# An Antibody Fv Against a CYTH Domain, Position by Position

One lysine stands out at this binding site: it projects from a helix and offers a positive charge beside strands rich in serine. It belongs to the target, a CYTH domain-containing protein from a Caldilineaceae bacterium.

Target sequence: MASSAYEVEIRFRVDNEEAAYVLLPFLAESLRAPTTWSTDILGRQLYAAGELLRIGRVSTPDGVRLFLGAKGPDVGRFANIRQEWGEEITNGATDSAILARMGIAGDFASGQAVEEALAAAGHQPFMSFSGVDRLGFYAPLDLHTKISRCPKIVGDGVLVELELAADSVAAAQAAEAKLRAIAQEYGITERLFREEPPTLLFRHTFPAEA

Starting antibody Fv: VH: QVQLQESGPGLVKPSETLSLTCTVSGFSVSDYNWHWVRQAPGKGLEWLGVIYTYGSTHYNTPFTSRLTISVDTSKNQFSLKLSSVTAADTAVYYCARLFYGYFDHWGQGTLVTVSS VL: EIVLTQSPDFQSVTPKEKVTITCRASQSIEAELHWYQQKPDQSPKLLIKHAFVLLSGIPSRFSGSGSGTDFTLTINSLEAEDAATYYCQQDVSTELTFGQGTKLEIK

In silico complex, binder last:
Amino acid sequence: MASSAYEVEIRFRVDNEEAAYVLLPFLAESLRAPTTWSTDILGRQLYAAGELLRIGRVSTPDGVRLFLGAKGPDVGRFANIRQEWGEEITNGATDSAILARMGIAGDFASGQAVEEALAAAGHQPFMSFSGVDRLGFYAPLDLHTKISRCPKIVGDGVLVELELAADSVAAAQAAEAKLRAIAQEYGITERLFREEPPTLLFRHTFPAEA
Amino acid sequence: QVQLQESGPGLVKPSETLSLTCTVSGFSVSDYNWHWVRQAPGKGLEWLGVIYTYGSTHYNTPFTSRLTISVDTSKNQFSLKLSSVTAADTAVYYCARLFYGYFDHWGQGTLVTVSS
Amino acid sequence: EIVLTQSPDFQSVTPKEKVTITCRASQSIEAELHWYQQKPDQSPKLLIKHAFVLLSGIPSRFSGSGSGTDFTLTINSLEAEDAATYYCQQDVSTELTFGQGTKLEIK
């Protein structure tokens, strides 16, 4: 499924999952079983222009699922606000909005064919990382929740991300205000940082350039 | 197509300096981080160190006093020098590229024997 | 330093058999664990990245699993050409380390 909705998210780091539950008790109710993932960030020039393109892989009991993701430039102030597209490509791609955005025409019969097409168009991987996530949804706040263990970006700690979806810039600004209010209510405002996981990964991967 | 090729003397006397060069083709040596890995006969793989794209290095702790890795951009090469060698330094030496956190390209390896 | 300990050091195996090799890390590396195959007199060859991602061109009989500290490489119907030494490797720390290796030989 392709989407042009906005994501609006804030994040902070804690030493372990227990610390996250102390700060945000609703995480215990919302988070699901952990998933292991591997992500390649594609297109160094896209990244330099403020966009993101990625292929994610998720280990499941039924095999590996592949996802193609793209994000537009960040337009938020307090939170990160980006247009986001996501498409499962495990079995290929038909009428892909992301591939069209990359100037790639046609249908592809496999995830491997999608990867090869992106590489041939100059969108080659330049960074890669992996980790273990717990994803969740807390209905009373309409809030997507995530805890990530990812050594390349947080070492032996835990990254907590809170996200609201928005279908317009105006709705994204309202979602940003709501996240600010949540951060104030739960006392996490001073813990927040704006650097996104790909930014932290870049610093890890290219320390002399950061 | 990327190729890595080690070259250097196959025999080095104890207490002398082992010196190897890796010639890179298909990529510019200045665009990637380059590594040396060795393997003593019948033993496992041992990481020695890295030279980063901007010339800084990091060496495996046991080798910090003896190891130098350098780059020559004009020849598209990077090099290893290991000083004060002993028989324990006899090994096949590999140059390799780290990409995505793993070694995706390896040289063929060159055996260096440390013997009187 | 992150120490990787493989088990077993050596295994004598029969074609068509399912073979399991383990790698244990001295601290959590989540999924930053990679598997290599090295045949006699050859350079190592990457099989699996990030614990479970099989590289293009590698036979589907190979698979990987695990996260945190305990990892497994599985060959799900051994072929004679799979006789080799297998290494795990981590890249969480700047000082990269390999497991000591697991040698598979055909009976």

Every complex described here is modeled, and every binding outcome is a prediction, not a measurement. Residues are numbered sequentially along each chain, not by an antibody scheme.

The lysine is target Lys152, and in the starting design it forms salt bridges with light-chain Glu32 and Asp91. The light chain also covers the target strands bearing Ser38 and Ser130, while heavy-chain CDR-H3 reaches target Pro125 and Ser128. Each candidate is made from the incumbent, the best design so far, and is compared with it.

## CDR-H3 beside target Pro125

The first candidate has lysine in place of heavy-chain Tyr100 and phenylalanine in place of heavy-chain Tyr102, and predicted binding is essentially unchanged. Lys100 lies against target Pro125 and Ser128 as the tyrosine does, and also reaches Met127, so its long hydrocarbon stem may stand in for the ring. Position 102 makes no lasting target contact with either side chain. The starting design remains the incumbent.

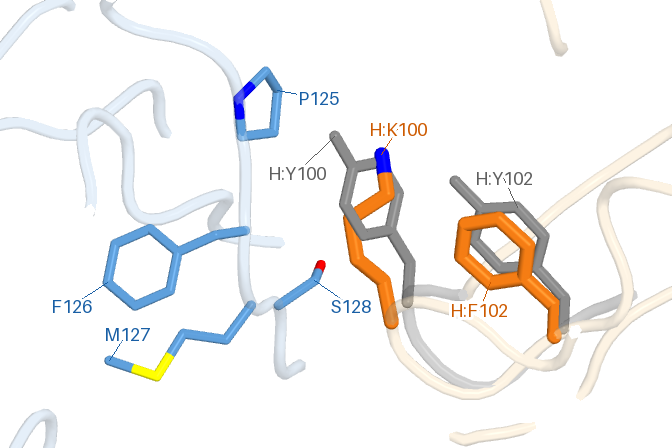
Lysine in place of heavy-chain Tyr100 and phenylalanine in place of Tyr102, with old side chains gray, new ones orange, and target Pro125 to Ser128 blue. Throughout, dashed lines are the polar contacts of just the one model drawn; the description keeps to bonds found in a majority of the models.

## CDR-L2 and its surroundings

Glycine in place of light-chain Phe52 makes a far poorer predicted binder. The phenylalanine ring rests across a patch of target strands: Thr36, Trp37, Ser38, Arg57, Val58, Ser59 and Val64. Glycine has no side chain to cover this surface, and the modeled antibody finds no reliable position on the target.

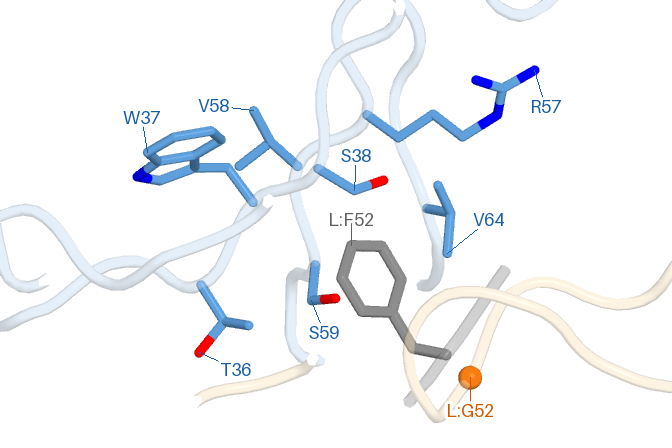
Glycine in place of light-chain Phe52, with target Trp37, Arg57, Val58 and Val64.

With threonine in place of light-chain Phe52, predicted binding is again greatly reduced. The complex is too uncertain for new contacts to be read. Since a small, branched side chain fails as glycine does, the patch probably needs the broad nonpolar face that the ring provides. Phe52 stays.

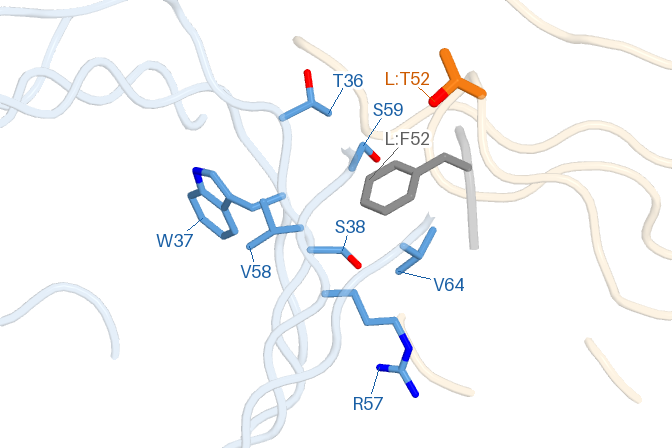
Threonine in place of light-chain Phe52, with target Thr36 to Ser38, Arg57 to Ser59, and Val64.

Alanine in place of light-chain Ser56 leaves predicted binding about the same. The serine hydrogen-bonds to Gln112 on a target helix, whereas alanine only grazes it. Water competes for polar groups, which may explain why this bond is worth so little. The mutation is not carried forward.

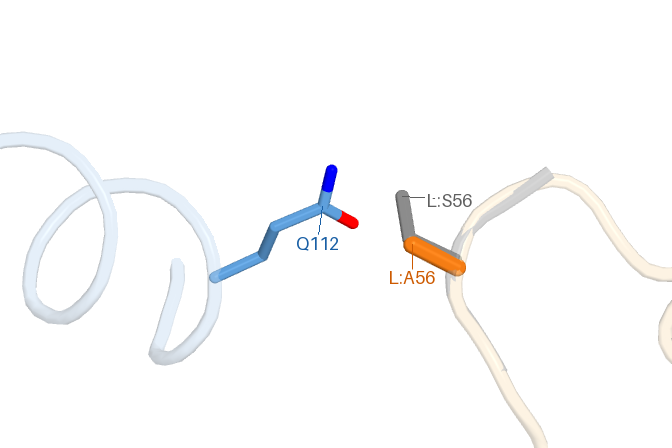
Alanine in place of light-chain Ser56, with target Gln112.

## CDR-L1 and neighboring loops

The next candidate combines lysine in place of heavy-chain Phe99 with valine in place of light-chain Ala31, and it is a much poorer predicted binder. In the incumbent, Phe99 leans on target Pro125, and the Ala31 backbone hydrogen-bonds to target Ser130. The candidate yields no dependable complex. A charge at a nonpolar contact could be responsible, as could branching close to the strand, but the pair cannot separate these effects. Both mutations are dropped.

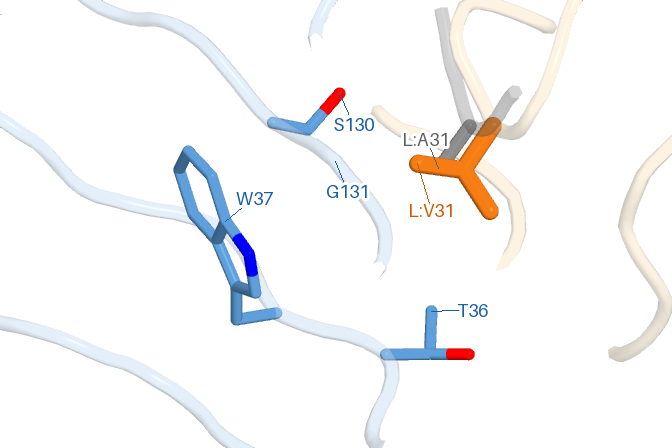
Valine in place of light-chain Ala31, with target Thr36, Trp37, Ser130 and Gly131.

Tyrosine in place of both light-chain Glu32 and light-chain His50 sharply reduces predicted binding. Glu32 hydrogen-bonds to the side chain and backbone of target Ser130 and pairs with the charge of target Lys152. His50, in CDR-L2, hydrogen-bonds to target Ser38 and lies along Ser128, Phe129 and Ser130. With the tyrosines, the antibody cannot be placed with confidence. Larger rings plausibly disrupt this polar network, though neither can be blamed individually, and neither is kept.

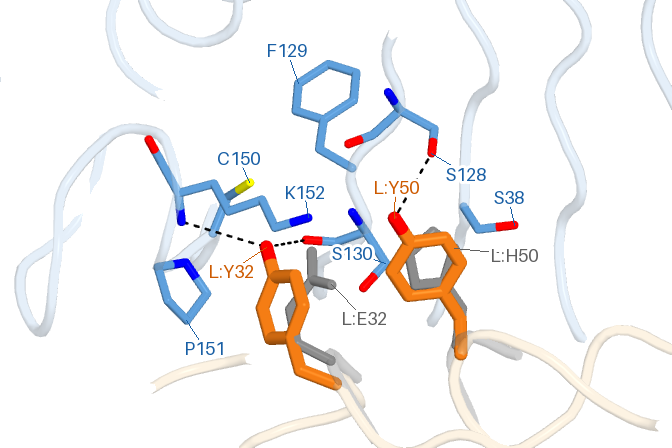
Tyrosine in place of light-chain Glu32 and His50, with target Ser38, Ser128, Ser130 and Lys152.

Putting tyrosine in place of light-chain Ile29 gives a far poorer predicted binder. Either side chain only brushes target Pro151, so direct contact does not explain the result. Elsewhere, light-chain Glu30 loses its salt bridge to target Arg149 and meets Gly131, light-chain Glu32 gains contact with target Pro151, and heavy-chain Tyr54 leaves target Ala208. The bulky ring may reshape CDR-L1 and shift how the antibody sits. The incumbent holds.

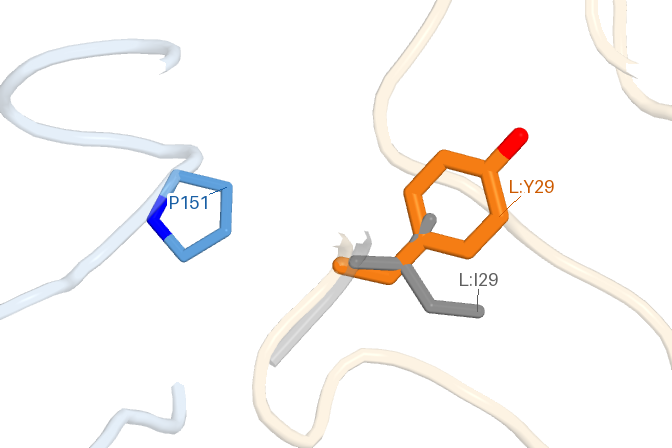
Tyrosine in place of light-chain Ile29, with target Pro151.

Leucine in place of light-chain Ala31 reduces predicted binding by a wide margin. Alanine bonds to target Ser130 through its backbone, which leucine could do in principle, yet no convincing complex emerges. A backbone this close to the target probably leaves little room for a side chain, a reading that also fits the earlier candidate containing valine. Ala31 is retained.

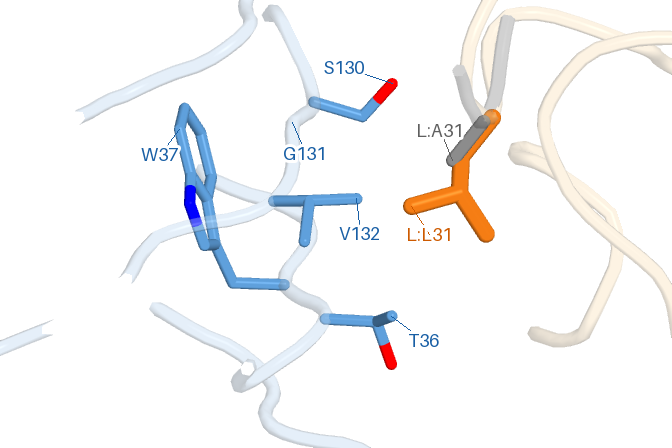
Leucine in place of light-chain Ala31, with target Thr36, Trp37 and Ser130 to Val132.

A candidate with threonine in place of light-chain Glu32 is a poorer predicted binder. Threonine still hydrogen-bonds to target Ser130, but the bonds involving backbone atoms disappear, along with the packing and salt bridge to target Lys152. Glutamate seems to suit this spot because it has both the reach and the charge to engage serine and lysine together, and it stays.

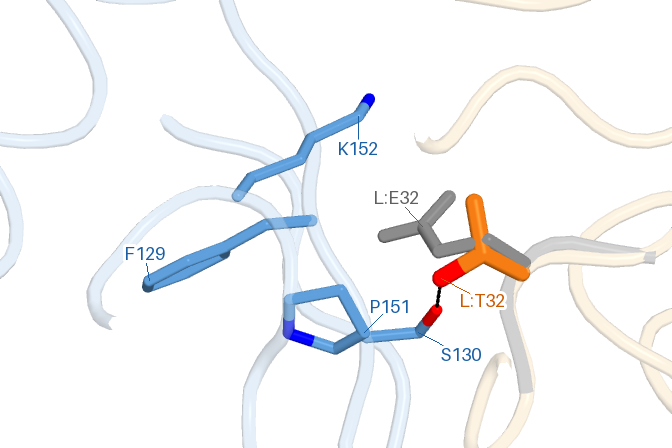
Threonine in place of light-chain Glu32, with target Phe129, Ser130, Pro151 and Lys152.

## CDR-H3 and the target strand at Ser128

With threonine in place of heavy-chain Tyr100, predicted binding is improved. Tyrosine simply rests against target Pro125 and Ser128. Threonine lies along target Phe126, Met127 and Ser128, hydrogen-bonds to Ser128 with its hydroxyl, and uses its backbone to bond with Ser128 and Lys152. A short polar side chain may let the loop approach more closely than tyrosine or lysine allows. This candidate becomes the incumbent.

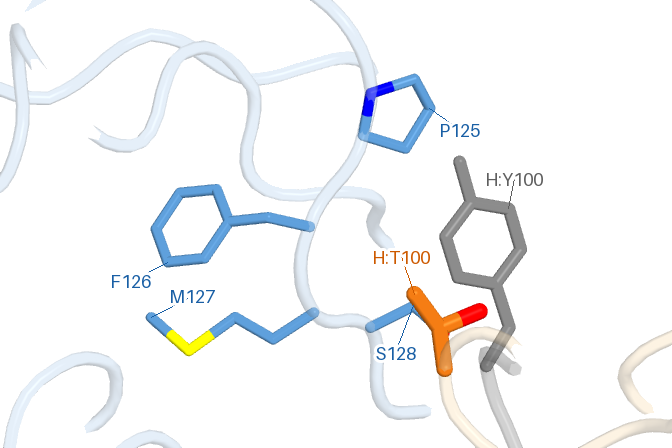
Threonine in place of heavy-chain Tyr100, with target Pro125, Phe126, Met127 and Ser128.

Isoleucine in place of heavy-chain Phe103 produces a better predicted binder. Neither residue touches the target consistently, so the effect is presumably indirect, perhaps through the shape of the CDR-H3 base. Heavy-chain Phe99 takes over contact with target Phe126 from heavy-chain Thr100, which trades its earlier hydrogen bonds with target Ser128 for a bond to that residue's backbone. Ile103 joins Thr100 in the incumbent.

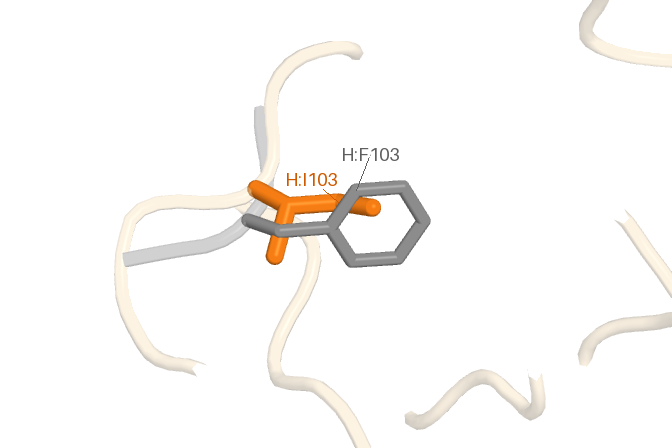
Isoleucine in place of heavy-chain Phe103, with no target residue near enough to be drawn.

Phenylalanine in place of heavy-chain Tyr102, together with leucine in place of light-chain Ile29, improves predicted binding. Tyr102 by now skims target Asp40 and Ser128, whereas phenylalanine, lacking the hydroxyl, settles against Ser128. Leu29 stays at the fringe of target Pro151, as isoleucine does.

The backbones of heavy-chain Asp31 and light-chain Asp91 gain hydrogen bonds to target Arg44 and Lys152, respectively. Heavy-chain Thr100 exchanges its bond to Lys152 for packing and leaves target Met127, while heavy-chain Tyr54 loses target Ala208. Both mutations are carried forward, but neither can take sole credit, and Phe102 earlier brings no net gain alongside Lys100.

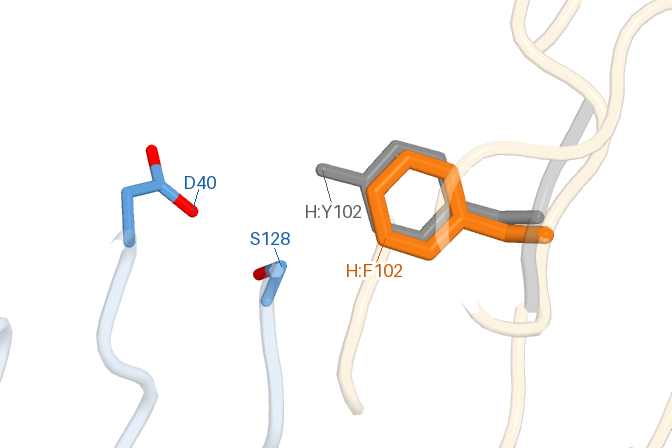
Phenylalanine in place of heavy-chain Tyr102, with target Asp40 and Ser128.

When glycine in place of heavy-chain Phe99 is paired with threonine in place of light-chain Val53, predicted binding is greatly reduced. The Phe99 ring now spans target Pro125 through Ser128, but glycine hardly reaches Phe126. Heavy-chain Thr100 takes up much of the vacated surface, losing its bond to the target Ser128 backbone and its contact with Lys152. The bond from heavy-chain Asp31 to target Arg44 also goes. Thr53 meets target Arg57 just as valine does, so its share of the loss is unclear from this pair. The incumbent stands.

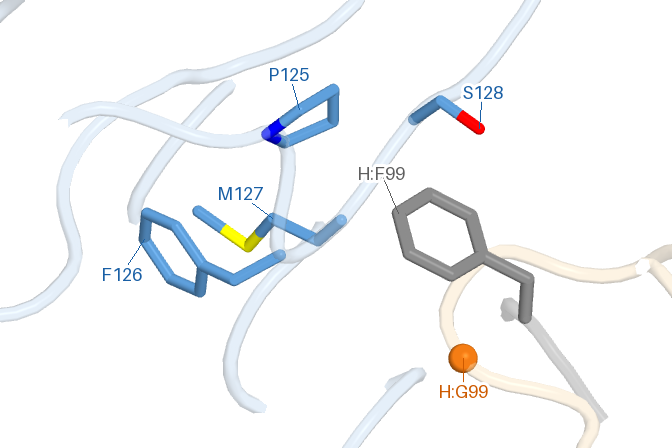
Glycine in place of heavy-chain Phe99, with target Pro125 to Ser128.

## Light-chain charges and the nearby CDR-H3 ring

Tyrosine in place of light-chain Lys49, a framework residue, leaves predicted binding roughly level. Lysine forms a salt bridge with target Asp40 but sits near the like charge of target Arg57. Tyrosine hydrogen-bonds to both, while light-chain Asp91 loses its backbone bond to target Lys152. Giving up an attraction and a repulsion together may amount to an even trade. The incumbent keeps Lys49.

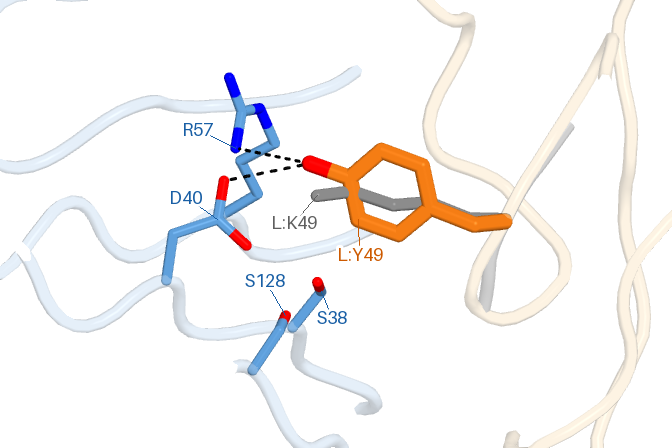
Tyrosine in place of light-chain Lys49, with target Ser38, Asp40, Arg57 and Ser128.

On its own, glycine in place of heavy-chain Phe99 makes a poorer predicted binder. The ring's broad contact again shrinks to a faint touch on target Phe126. Heavy-chain Thr100 shifts as before, and heavy-chain Phe102 comes away from target Ser128, suggesting that Phe99 both covers the target and positions its neighbors. The loss is smaller than with Thr53 included, which implies that the light-chain mutation adds a cost in that pairing. Phe99 stays.

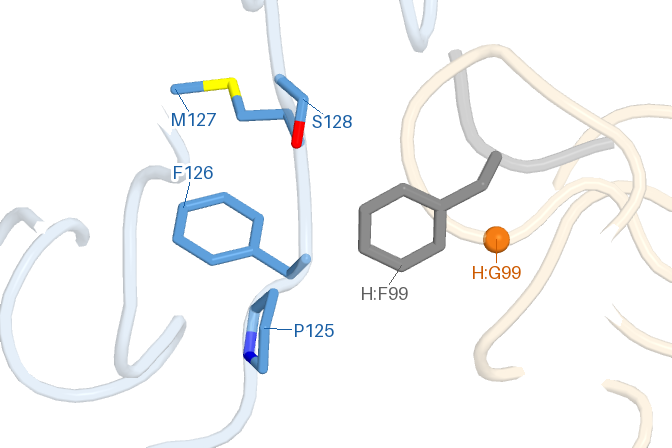
Glycine in place of heavy-chain Phe99, with target Pro125, Phe126, Met127 and Ser128.

With leucine in place of light-chain Asp91, in CDR-L3, predicted binding is about unchanged. The salt bridge to target Lys152 is lost, but the backbone hydrogen bond to it survives. Light-chain Glu32 may already supply enough negative charge for the lysine. The mutation is not adopted.

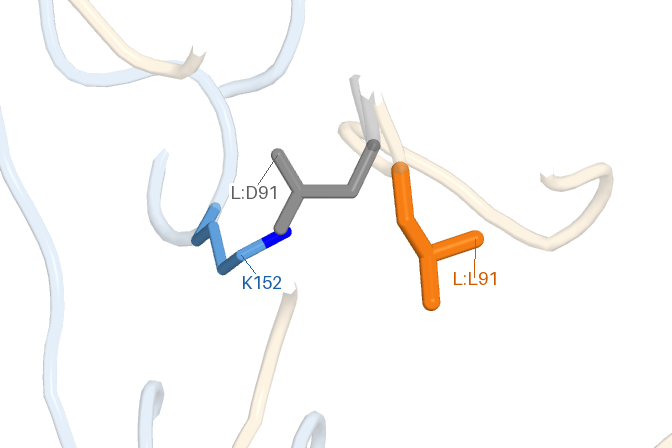
Leucine in place of light-chain Asp91, with target Lys152.

## The interface as a whole

The best design of the series has threonine in place of Tyr100, phenylalanine in place of Tyr102 and isoleucine in place of Phe103 in the heavy chain, plus leucine in place of light-chain Ile29. It is a far better predicted binder than the starting design, and its interface is modeled with confidence.

Its sequence: VH: QVQLQESGPGLVKPSETLSLTCTVSGFSVSDYNWHWVRQAPGKGLEWLGVIYTYGSTHYNTPFTSRLTISVDTSKNQFSLKLSSVTAADTAVYYCARLFTGFIDHWGQGTLVTVSS VL: EIVLTQSPDFQSVTPKEKVTITCRASQSLEAELHWYQQKPDQSPKLLIKHAFVLLSGIPSRFSGSGSGTDFTLTINSLEAEDAATYYCQQDVSTELTFGQGTKLEIK

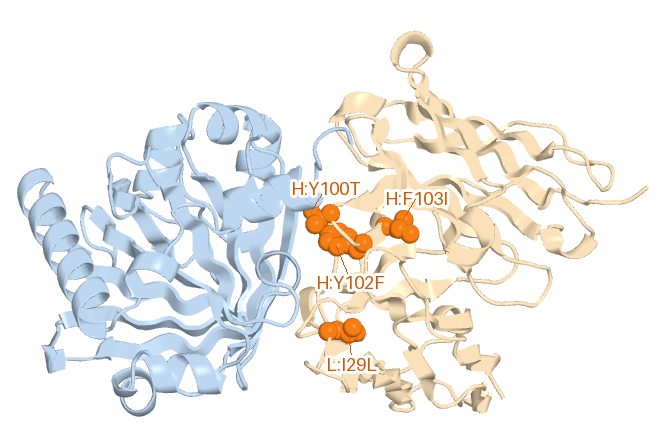
The whole complex, with the target pale blue, the binder pale orange, and side chains that differ from the start as orange spheres.

In the light chain, the predictions favor phenylalanine at 52 over the target strands around Trp37, a small residue at 31, and glutamate at 32 to link target Ser130 and Lys152. His50 and Val53 appear worth keeping, although each is changed only in a pair. Position 29 seems to suit an aliphatic side chain, while 49, 56 and 91 each tolerate the replacement tried.

In the heavy chain, they favor phenylalanine at 99 across target Pro125 to Ser128, a short hydrogen-bonding threonine at 100, and isoleucine behind the interface at 103. Phenylalanine at 102 is supported in combination with light-chain Leu29.

For predicted binding, the changes to avoid are stripping the ring from light-chain 52 or heavy-chain 99, adding bulk at light-chain 29 or 31, and exchanging light-chain Glu32 for a short, uncharged side chain.